Designing a minibinder against a Bacillales arginase

The target was a protein annotated as an arginase from Bacillales, possibly a single domain of it. Its binding site combined a helical patch with neighbouring loops that offered aromatic rings, charged side chains and exposed backbone.

Target sequence: MKNILDIDMDFFLDQIAHWINEDDRLDSDDFNTWSEQEFRKFLEDRCLLSKKNPIQGRVIVNHHEAFFFWDELIDSKTLKTPFKVTHIDAHSDTGLGDSGYVYIMGELNNHPIDNRRRYLDTKKVYMGNYLSYALACGWINEIDFVLHESWDNDIIRAHLKNFSDKEKMFQFKAYPQDIKIGMYYEKIIDGTIPPTKLDKEIPYRLTPWKDYQAKEKFDYIVFCQSPGYTPKSADFMLEVIRDYMIEI

Starting binder, 71 residues: GKLTDFEAFDEIERRTKEKMKGKIFKTRKELKETLEETIPEAIEEFKEEHPGPYDVKMFYTNLLLVLLQEF

Co-folded model of the target and the binder:
Amino acid sequence: MKNILDIDMDFFLDQIAHWINEDDRLDSDDFNTWSEQEFRKFLEDRCLLSKKNPIQGRVIVNHHEAFFFWDELIDSKTLKTPFKVTHIDAHSDTGLGDSGYVYIMGELNNHPIDNRRRYLDTKKVYMGNYLSYALACGWINEIDFVLHESWDNDIIRAHLKNFSDKEKMFQFKAYPQDIKIGMYYEKIIDGTIPPTKLDKEIPYRLTPWKDYQAKEKFDYIVFCQSPGYTPKSADFMLEVIRDYMIEI
Amino acid sequence: GKLTDFEAFDEIERRTKEKMKGKIFKTRKELKETLEETIPEAIEEFKEEHPGPYDVKMFYTNLLLVLLQEF
Repeated sequence: MKNILDIDMDFFLDQIAHWINEDDRLDSDDFNTWSEQEFRKFLEDRCLLSKKNPIQGRVIVNHHEAFFFWDELIDSKTLKTPFKVTHIDAHSDTGLGDSGYVYIMGELNNHPIDNRRRYLDTKKVYMGNYLSYALACGWINEIDFVLHESWDNDIIRAHLKNFSDKEKMFQFKAYPQDIKIGMYYEKIIDGTIPPTKLDKEIPYRLTPWKDYQAKEKFDYIVFCQSPGYTPKSADFMLEVIRDYMIEI
Repeated sequence: GKLTDFEAFDEIERRTKEKMKGKIFKTRKELKETLEETIPEAIEEFKEEHPGPYDVKMFYTNLLLVLLQEF
């Protein structure tokens, strides 16, 4: 089983931006970056990356490009599903964008898991929801969320077992297409409107970054700039990460 | 023509997102507090252009849950 490292540059800030901020860089002294020395130490010691043995990967601008990178690898048979993801990010990327969970629950999940990628309208895949699409398509069977110092849990509960973070399990659900899921969301989560299908559970973990230690080397890496969520002062990390990466 | 409940909900969501554009929050509490003010503004503006009846309490409750992504 392949092991994927999925890193967002916004993890390496002292604070988290919470909300969609399209295309403008953070231009505030309120968002200070880790030093290059701290960044390299994290990559080498905790992620087991090496300048001598770089791994294949891609530097991306917006995080939904990770979905399309993995899609390319899967389509070329370079990456076999399912795989494990270690997500190092200030955000979970499981639920931003209002149409994502509605489309997933009301349309996409009505298809068998092995067919969902074929039916997926990829225009719906966005930087705040791409990870839910990868999960719904059956690509991922385990996620380790490496938590920012100031983590404020934004994992979408719509896709969690029993709509709760207690069991640390994703469980994707289908609902009839004729239900307006967003407008009746309260009745969906309280059980008044039951799902028509429940998928297999997918375990996840929440690991504070100071407790994080990779147990094995990664097979692929993605490093995301996230310009709406990062200041220009963080952009040096885009060059540093390339010391550890064979860009494909 | 008159908007259905589904079309009204979607339009109020769109208006709410437009009002949120360009804002940055350092905590989800700040995000929630802003949504609790912004959603009613979008509903009232919508109602001025589209006289009801609409179940605005249901719209507010569900928009808050959807946009904040809490249960």

All structures here were modelled, so every effect on binding should be read as a prediction, not a measurement.

At the start, the binder's first and third helices lay against the target's helical patch, Gly182 to Glu186, where binder Asn62 hydrogen-bonded to the backbone. The loop after the binder's first helix ran alongside the target's His18 and Trp19. Each mutant was built on the running best, initially this starting design.

The complex formed with the binder bearing K17N+L65N was predicted to be far looser than with the running best. Leu65, in the third helix, had rested on the target's Tyr185, Glu186 and Ile189, while Lys17, in the first, only grazed the target's Gly97 and Asp98. The mutant could not be placed reliably, so its contacts were unknown. Putting a small polar amide on a largely hydrophobic patch was a plausible cause, and the pair was dropped.

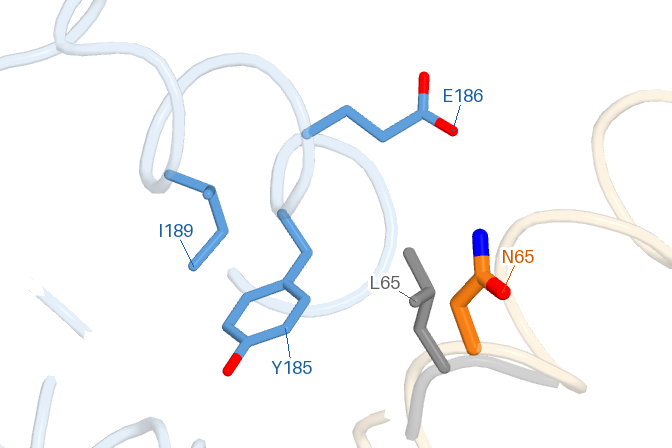
L65N beside the target's Tyr185, Glu186 and Ile189, with the old side chain gray, the new one orange and target residues blue. Here and below, any dashes link polar atoms that lie close in one sampled model; the text goes by what most predictions agree on, which may be fewer bonds.

The K26G+V66F variant was modelled as a much worse binder than the running best. Lys26, in the loop, had hydrogen-bonded to the target's Gln15, leaned on Phe31 and formed a salt bridge with Asp30. Glycine, lacking a side chain, kept none of this. In the third helix, Phe66 reached the target's Ser99 but lost valine's contact with Tyr185. Either loss could have mattered, and neither mutation was kept.

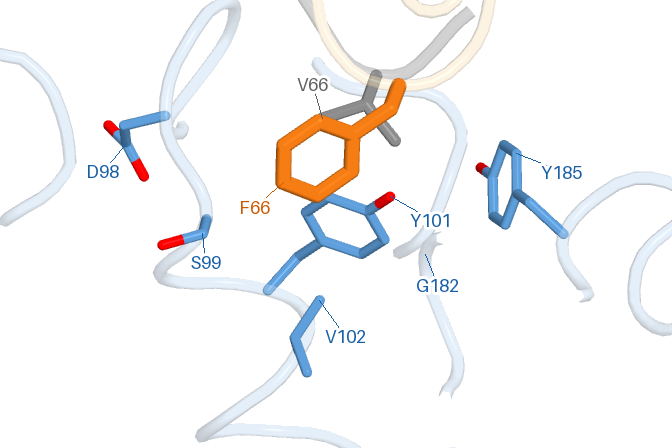
V66F among the target's Ser99, Tyr101, Gly182 and Tyr185.

In the model, F9Y+F25I appeared to leave the binder worse at binding. Tyr9, in the first helix, still lay on the target's Gly182 and Met183 and added a hydrogen bond to the Gly182 backbone. Ile25 preserved the loop's backbone bond to the target's His18 and its packing on His18 and Trp19. More hydrogen bonds appeared elsewhere, though binder Arg28 stopped packing on the target's Asp152. These contacts did not readily explain the decline, and both phenylalanines stayed.

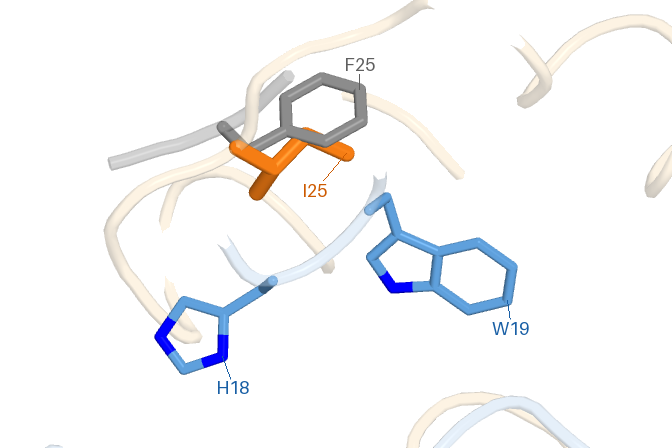
F25I next to the target's His18 and Trp19.

F6E+R28M left the binder's predicted hold tighter. Glu6, in the first helix, touched the target's Lys180 and Met183 as phenylalanine had, but brought a negative charge that may have suited the lysine. Met28, in the second helix, kept the backbone-mediated hydrogen bond with the target's Asp152, and its flexible nonpolar side chain packed on Asp152 and His18, whereas arginine had packed on Asp152 and Asp154. Binder Thr61 also gained contact with the target's Glu186. The pair became the running best, with the credit undivided.

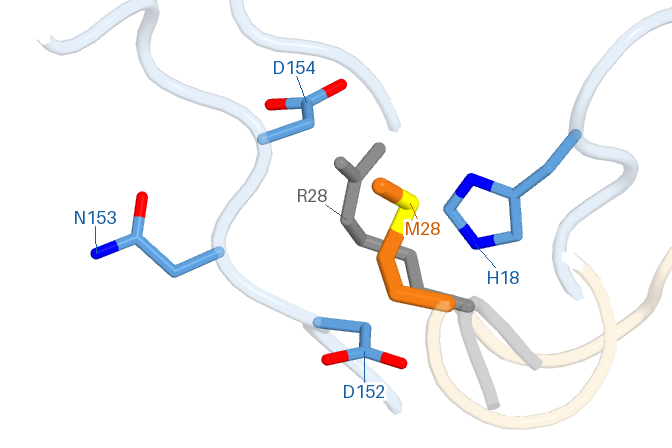
R28M near the target's His18, Asp152 and Asp154.

Owing to V66I+E70M, both in the third helix, the complex was predicted to strengthen. Ile66 retained the target's Gly182 and Tyr185 and exchanged Tyr101 for Ser99. Glu70 had hydrogen-bonded to the backbone of the target's Asp98 and Ser99, whereas Met70 simply packed on Ser99. Isoleucine's extra carbon may have filled the space better, and methionine removed a negative charge near an aspartate. Both were carried forward.

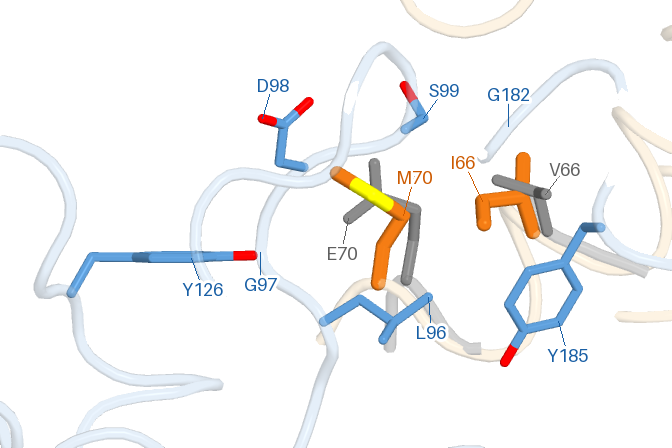
V66I and E70M by the target's Leu96 to Ser99, Gly182 and Tyr185.

With T27S+Q69Y, the complex was likely about as tight as with the running best, according to the model. Loop residue 27 only brushed the target's His18 and Asp152, before and after. Near the end of the third helix, Tyr69 kept glutamine's backbone bond to the target's Leu96 and its contact with Ile156, but lost the hydrogen bond to Tyr185 and the packing on Leu96 and Tyr185. New contacts, from Tyr69 to the target's Asp154 and from binder Met58 to Tyr184, perhaps compensated. The running best stood.

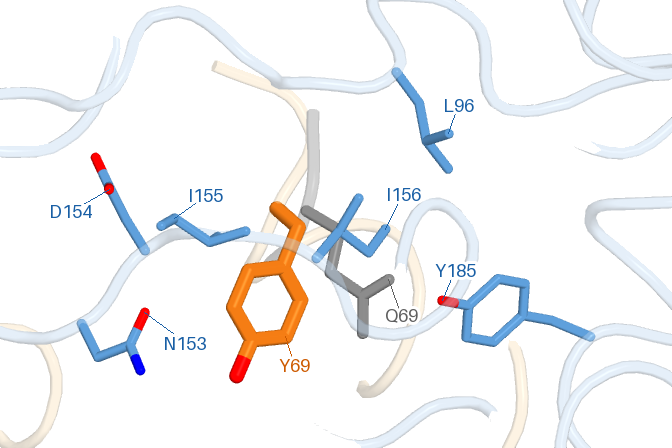
Q69Y among the target's Leu96, Asp154, Ile156 and Tyr185.

The D5Q+Q69Y variant was a worse binder than the running best in the prediction. Residue 5, in the first helix, stayed at the fringe of the target's Met183. Tyr69 again met the target's Asp154 and Ile156, but this time lost the backbone bond to Leu96 too, and binder Ile24 and Phe25 shed packing contacts. Since Q69Y had been tolerated alongside T27S, its effect may have depended on its partner, or Asp5 may have mattered. The mutant was set aside.

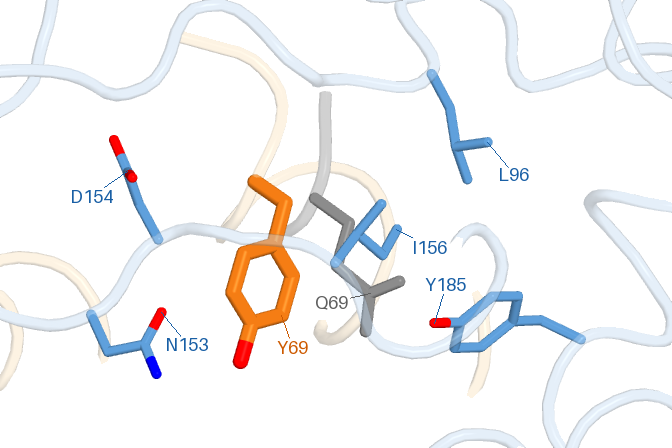
Q69Y with the target's Leu96, Asp154, Ile156 and Tyr185.

In the model, D5G+K29I appeared to make the binder worse at holding the target. Gly5 skimmed the target's Met183 as aspartate had, and Ile29, in the second helix, lost lysine's faint contact with the target's Asp152. Such small changes explained little, although glycine can destabilize a helix and lysine may have offered some attraction to the aspartate. Neither was retained.

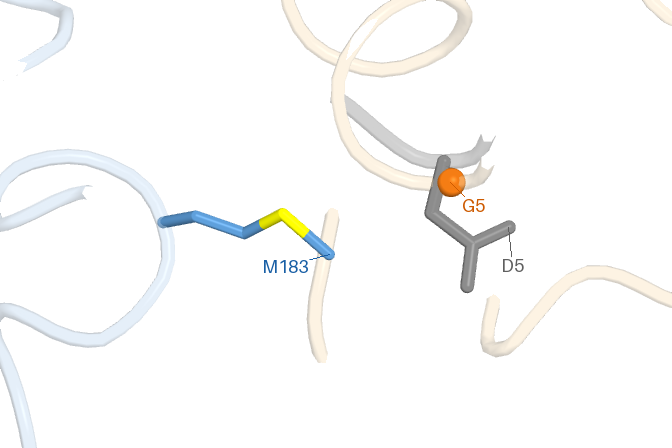
D5G beside the target's Met183.

K23Y+T61N left the computed hold far looser. Loop residue 23 remained marginal to the target's Trp19, as did third-helix residue 61 to Glu186. The visible losses lay elsewhere: binder Lys26 gave up its salt bridge with the target's Asp30, and binder Ile24 left the target's Asn21. The mutations may therefore have acted indirectly by shifting the loop, and they were discarded.

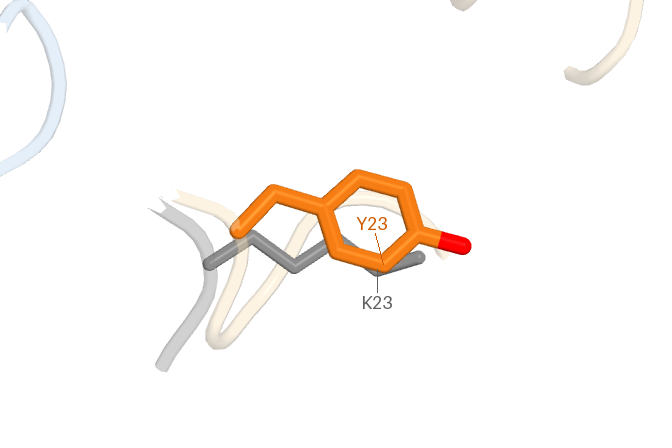
K23Y, with no target residue near enough to be drawn.

With L67F+F71M, the complex was expected to weaken. Phe67, in the third helix, touched the target's Trp19 as leucine had. At the binder's C-terminus, Phe71 had also lain against Trp19, but Met71 met the target's Phe163 instead. Binder Gln69 gained a hydrogen bond to the backbone of the target's Ala158, which perhaps did not repay the lost aromatic contact. The running best was unchanged.

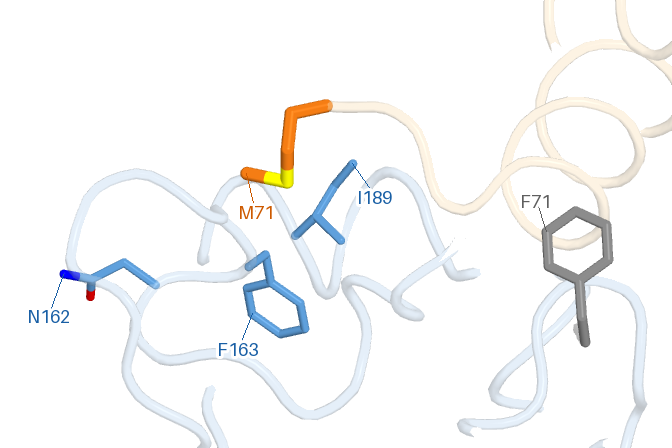
F71M near the target's Asn162, Phe163 and Ile189, with the old binder laid onto the new pose.

The complex with the binder bearing K29L+I66V was predicted to be looser than with the running best. Leu29, like isoleucine before it, made no lasting contact with the target. Val66 kept the target's Gly182 and Tyr185 but touched Leu96 instead of Ser99. The result fitted a preference for isoleucine at 66, for lysine at 29, or both, and those residues stayed.

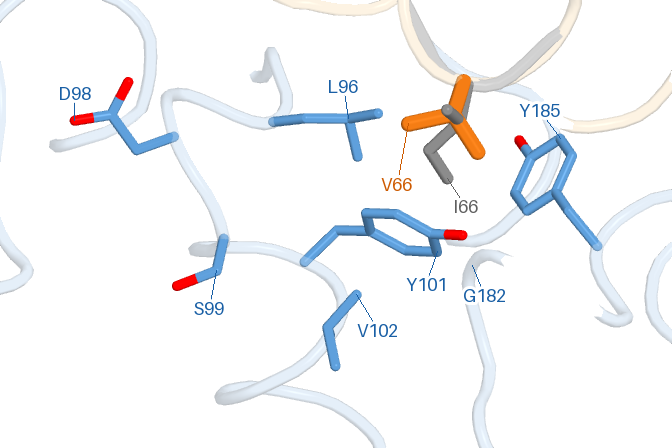
I66V among the target's Leu96, Ser99, Gly182 and Tyr185.

The I66V+L67Y variant was modelled as a far worse binder than the running best. Val66 now touched the target's Tyr101 and Gly182, losing Ser99 and Tyr185, while Tyr67 left Trp19 for Gly97. The bond from binder Gln69 to the target's Ala158 reappeared. A bulkier, more polar residue at 67 may have compounded the shortening at 66 by pulling both away from aromatic partners. The pair was dropped.

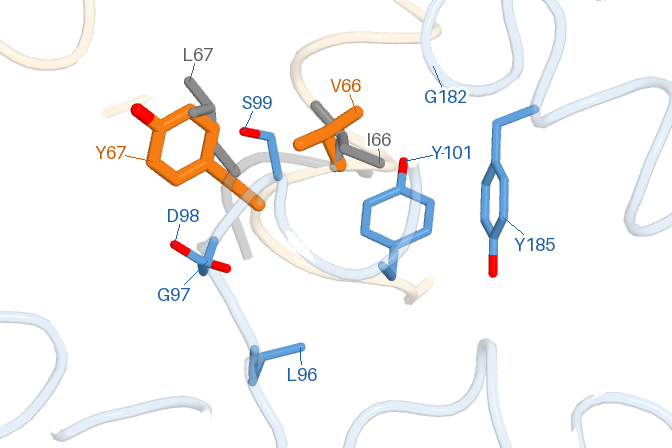
I66V and L67Y by the target's Gly97, Ser99, Tyr101, Gly182 and Tyr185.

In the model, E6F+M28R, which restored two starting residues, appeared to leave the binder much worse at binding. Phe6 lost the target's Lys180 and only grazed Met183, and binder Ile24 slipped off the target's Ala17. Arg28 still packed on the target's His18 and Asp152, with a salt bridge to Asp152 replacing the backbone-mediated bond. A new salt bridge was thus no guarantee of a better prediction. Glu6 and Met28 stayed, again supported only as a pair.

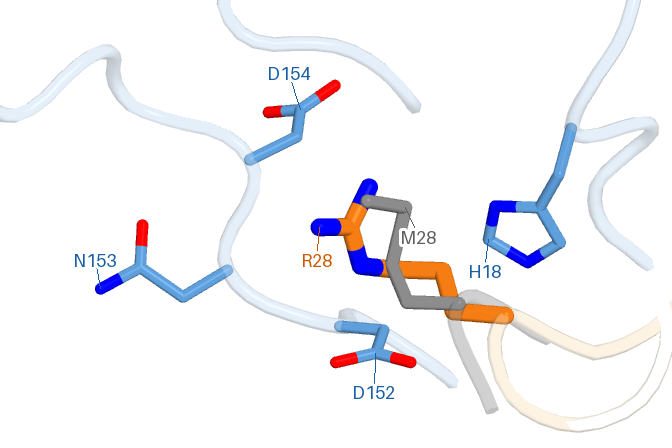
M28R near the target's His18, Asp152 and Asp154.

Q69R+F71W left the predicted hold looser. Arg69 kept the backbone bond to the target's Leu96 and the contact with Ile156, but lost the packing on Leu96 and all contact with Tyr185. Trp71 moved from the target's Trp19 to Ile20 and Tyr126. These larger side chains may have fitted the original spaces poorly, and neither was adopted.

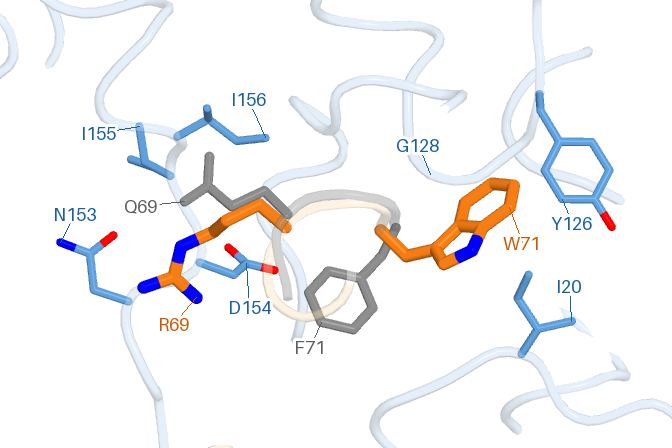
Q69R and F71W with the target's Ile20, Tyr126 and Ile156.

Owing to F9I+D10I, both in the first helix, the complex was predicted to weaken greatly. Ile9 reached the target's Met183 but no longer Gly182. Ile10, being uncharged, could not replace aspartate's salt bridge with the target's Lys180. Binder Glu6, Asn62 and Ile66 also lost contacts with the helical patch, suggesting a disturbance across both helices. The mutant was discarded.

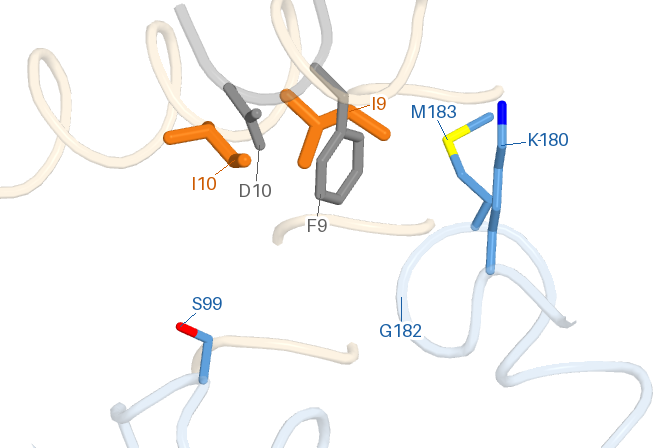
F9I and D10I beside the target's Lys180, Gly182 and Met183.

The complex with the binder bearing F9Q+F25L was computed to be far looser than with the running best. No trustworthy arrangement emerged, so new contacts could not be assigned. The mutations removed one ring from the target's Gly182 and Met183 and another from His18 and Trp19, plausibly loosening both parts of the site at once. Both phenylalanines were retained.

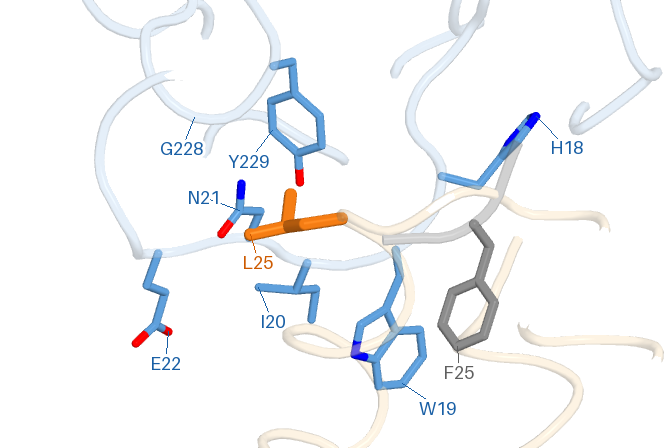
F25L near the target's His18 and Trp19, with the variant laid onto the earlier design's pose.

The M20Y+L65R variant was predicted to be a much worse binder than the running best. Met20, in the first helix, had nestled against the target's Trp19, which the stiffer tyrosine scarcely reached. Arg65 kept contact with the target's Tyr185 and Glu186 and added a salt bridge to Glu186. However, binder Phe25 lost its packing on the target's His18, and binder Lys26 let go of Asp30 and Phe31. Disruption of the loop may have outweighed the new charge pair, and neither mutation was kept.

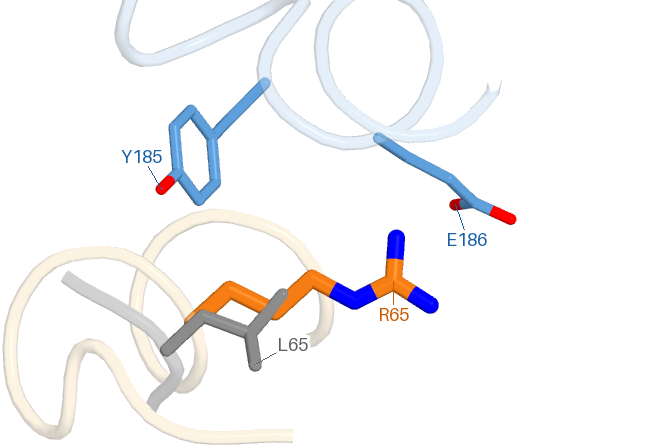
L65R beside the target's Tyr185 and Glu186.

In the model, T27S+L68P appeared to leave the binder better at binding. Ser27 brushed the target's His18 and Asp152 as threonine had, and residue 68 had no consistent target contact as leucine or proline. Binder Met58 gained the target's Tyr184, but it had also done so in mutants that brought no improvement, so contacts did not explain the result. Proline interrupts helical hydrogen bonding and may have reshaped the end of the third helix. Both mutations were carried forward.

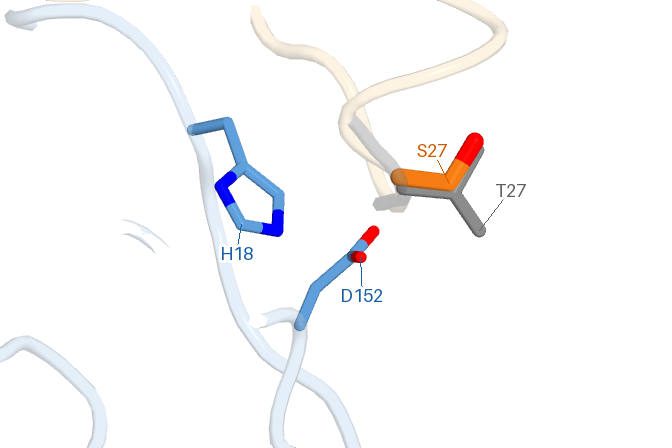
T27S near the target's His18 and Asp152.

The overall best design combined F6E+T27S+R28M+V66I+L68P+E70M. It was predicted to bind far better than the start, with a confidently modelled interface.

Final sequence: GKLTDEEAFDEIERRTKEKMKGKIFKSMKELKETLEETIPEAIEEFKEEHPGPYDVKMFYTNLLLILPQMF

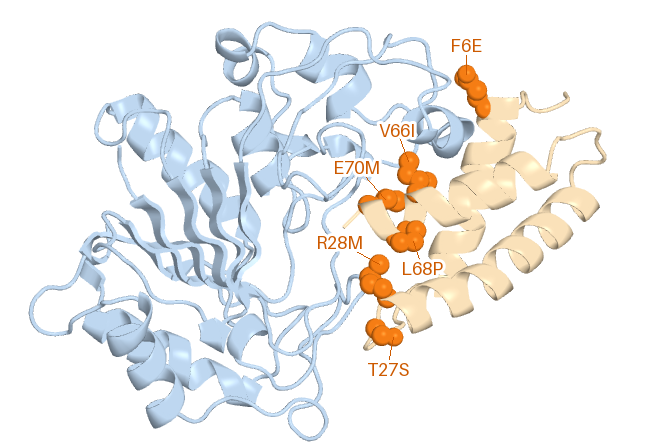
The whole final complex, with the target pale blue, the binder pale orange and side chains that differ from the start as orange spheres.

Because mutations always came in pairs, the preferences at single positions remained inferences. At the target's helical patch, the predictions favored a binder with phenylalanine at 9 over Gly182 and Met183, acidic residues at 6 and 10 near Lys180, and leucine at 65 and isoleucine at 66 against Tyr185. Binder Asn62, never varied, supplied hydrogen bonds to this patch's backbone. At the target's loops, they favored binder Met20, Phe25, Leu67 and Phe71 around Trp19, lysine at 26 for Asp30, and uncharged methionines at 28 and 70 against His18 and Ser99. Binder Gln69 linked the target's Leu96 and Tyr185, although tyrosine was tolerated there in one pairing. Serine at 27 and proline at 68 were favored together, for unclear reasons.

The predictions argued against polar or charged residues at binder position 65, aromatic residues at 66 and 67, replacing the phenylalanines at 9, 25 and 71, and removing the charges at 10 and 26. They also discouraged treating fringe positions such as 5, 23, 29 and 61 as free to change, or accepting a new hydrogen bond or salt bridge at the cost of existing packing.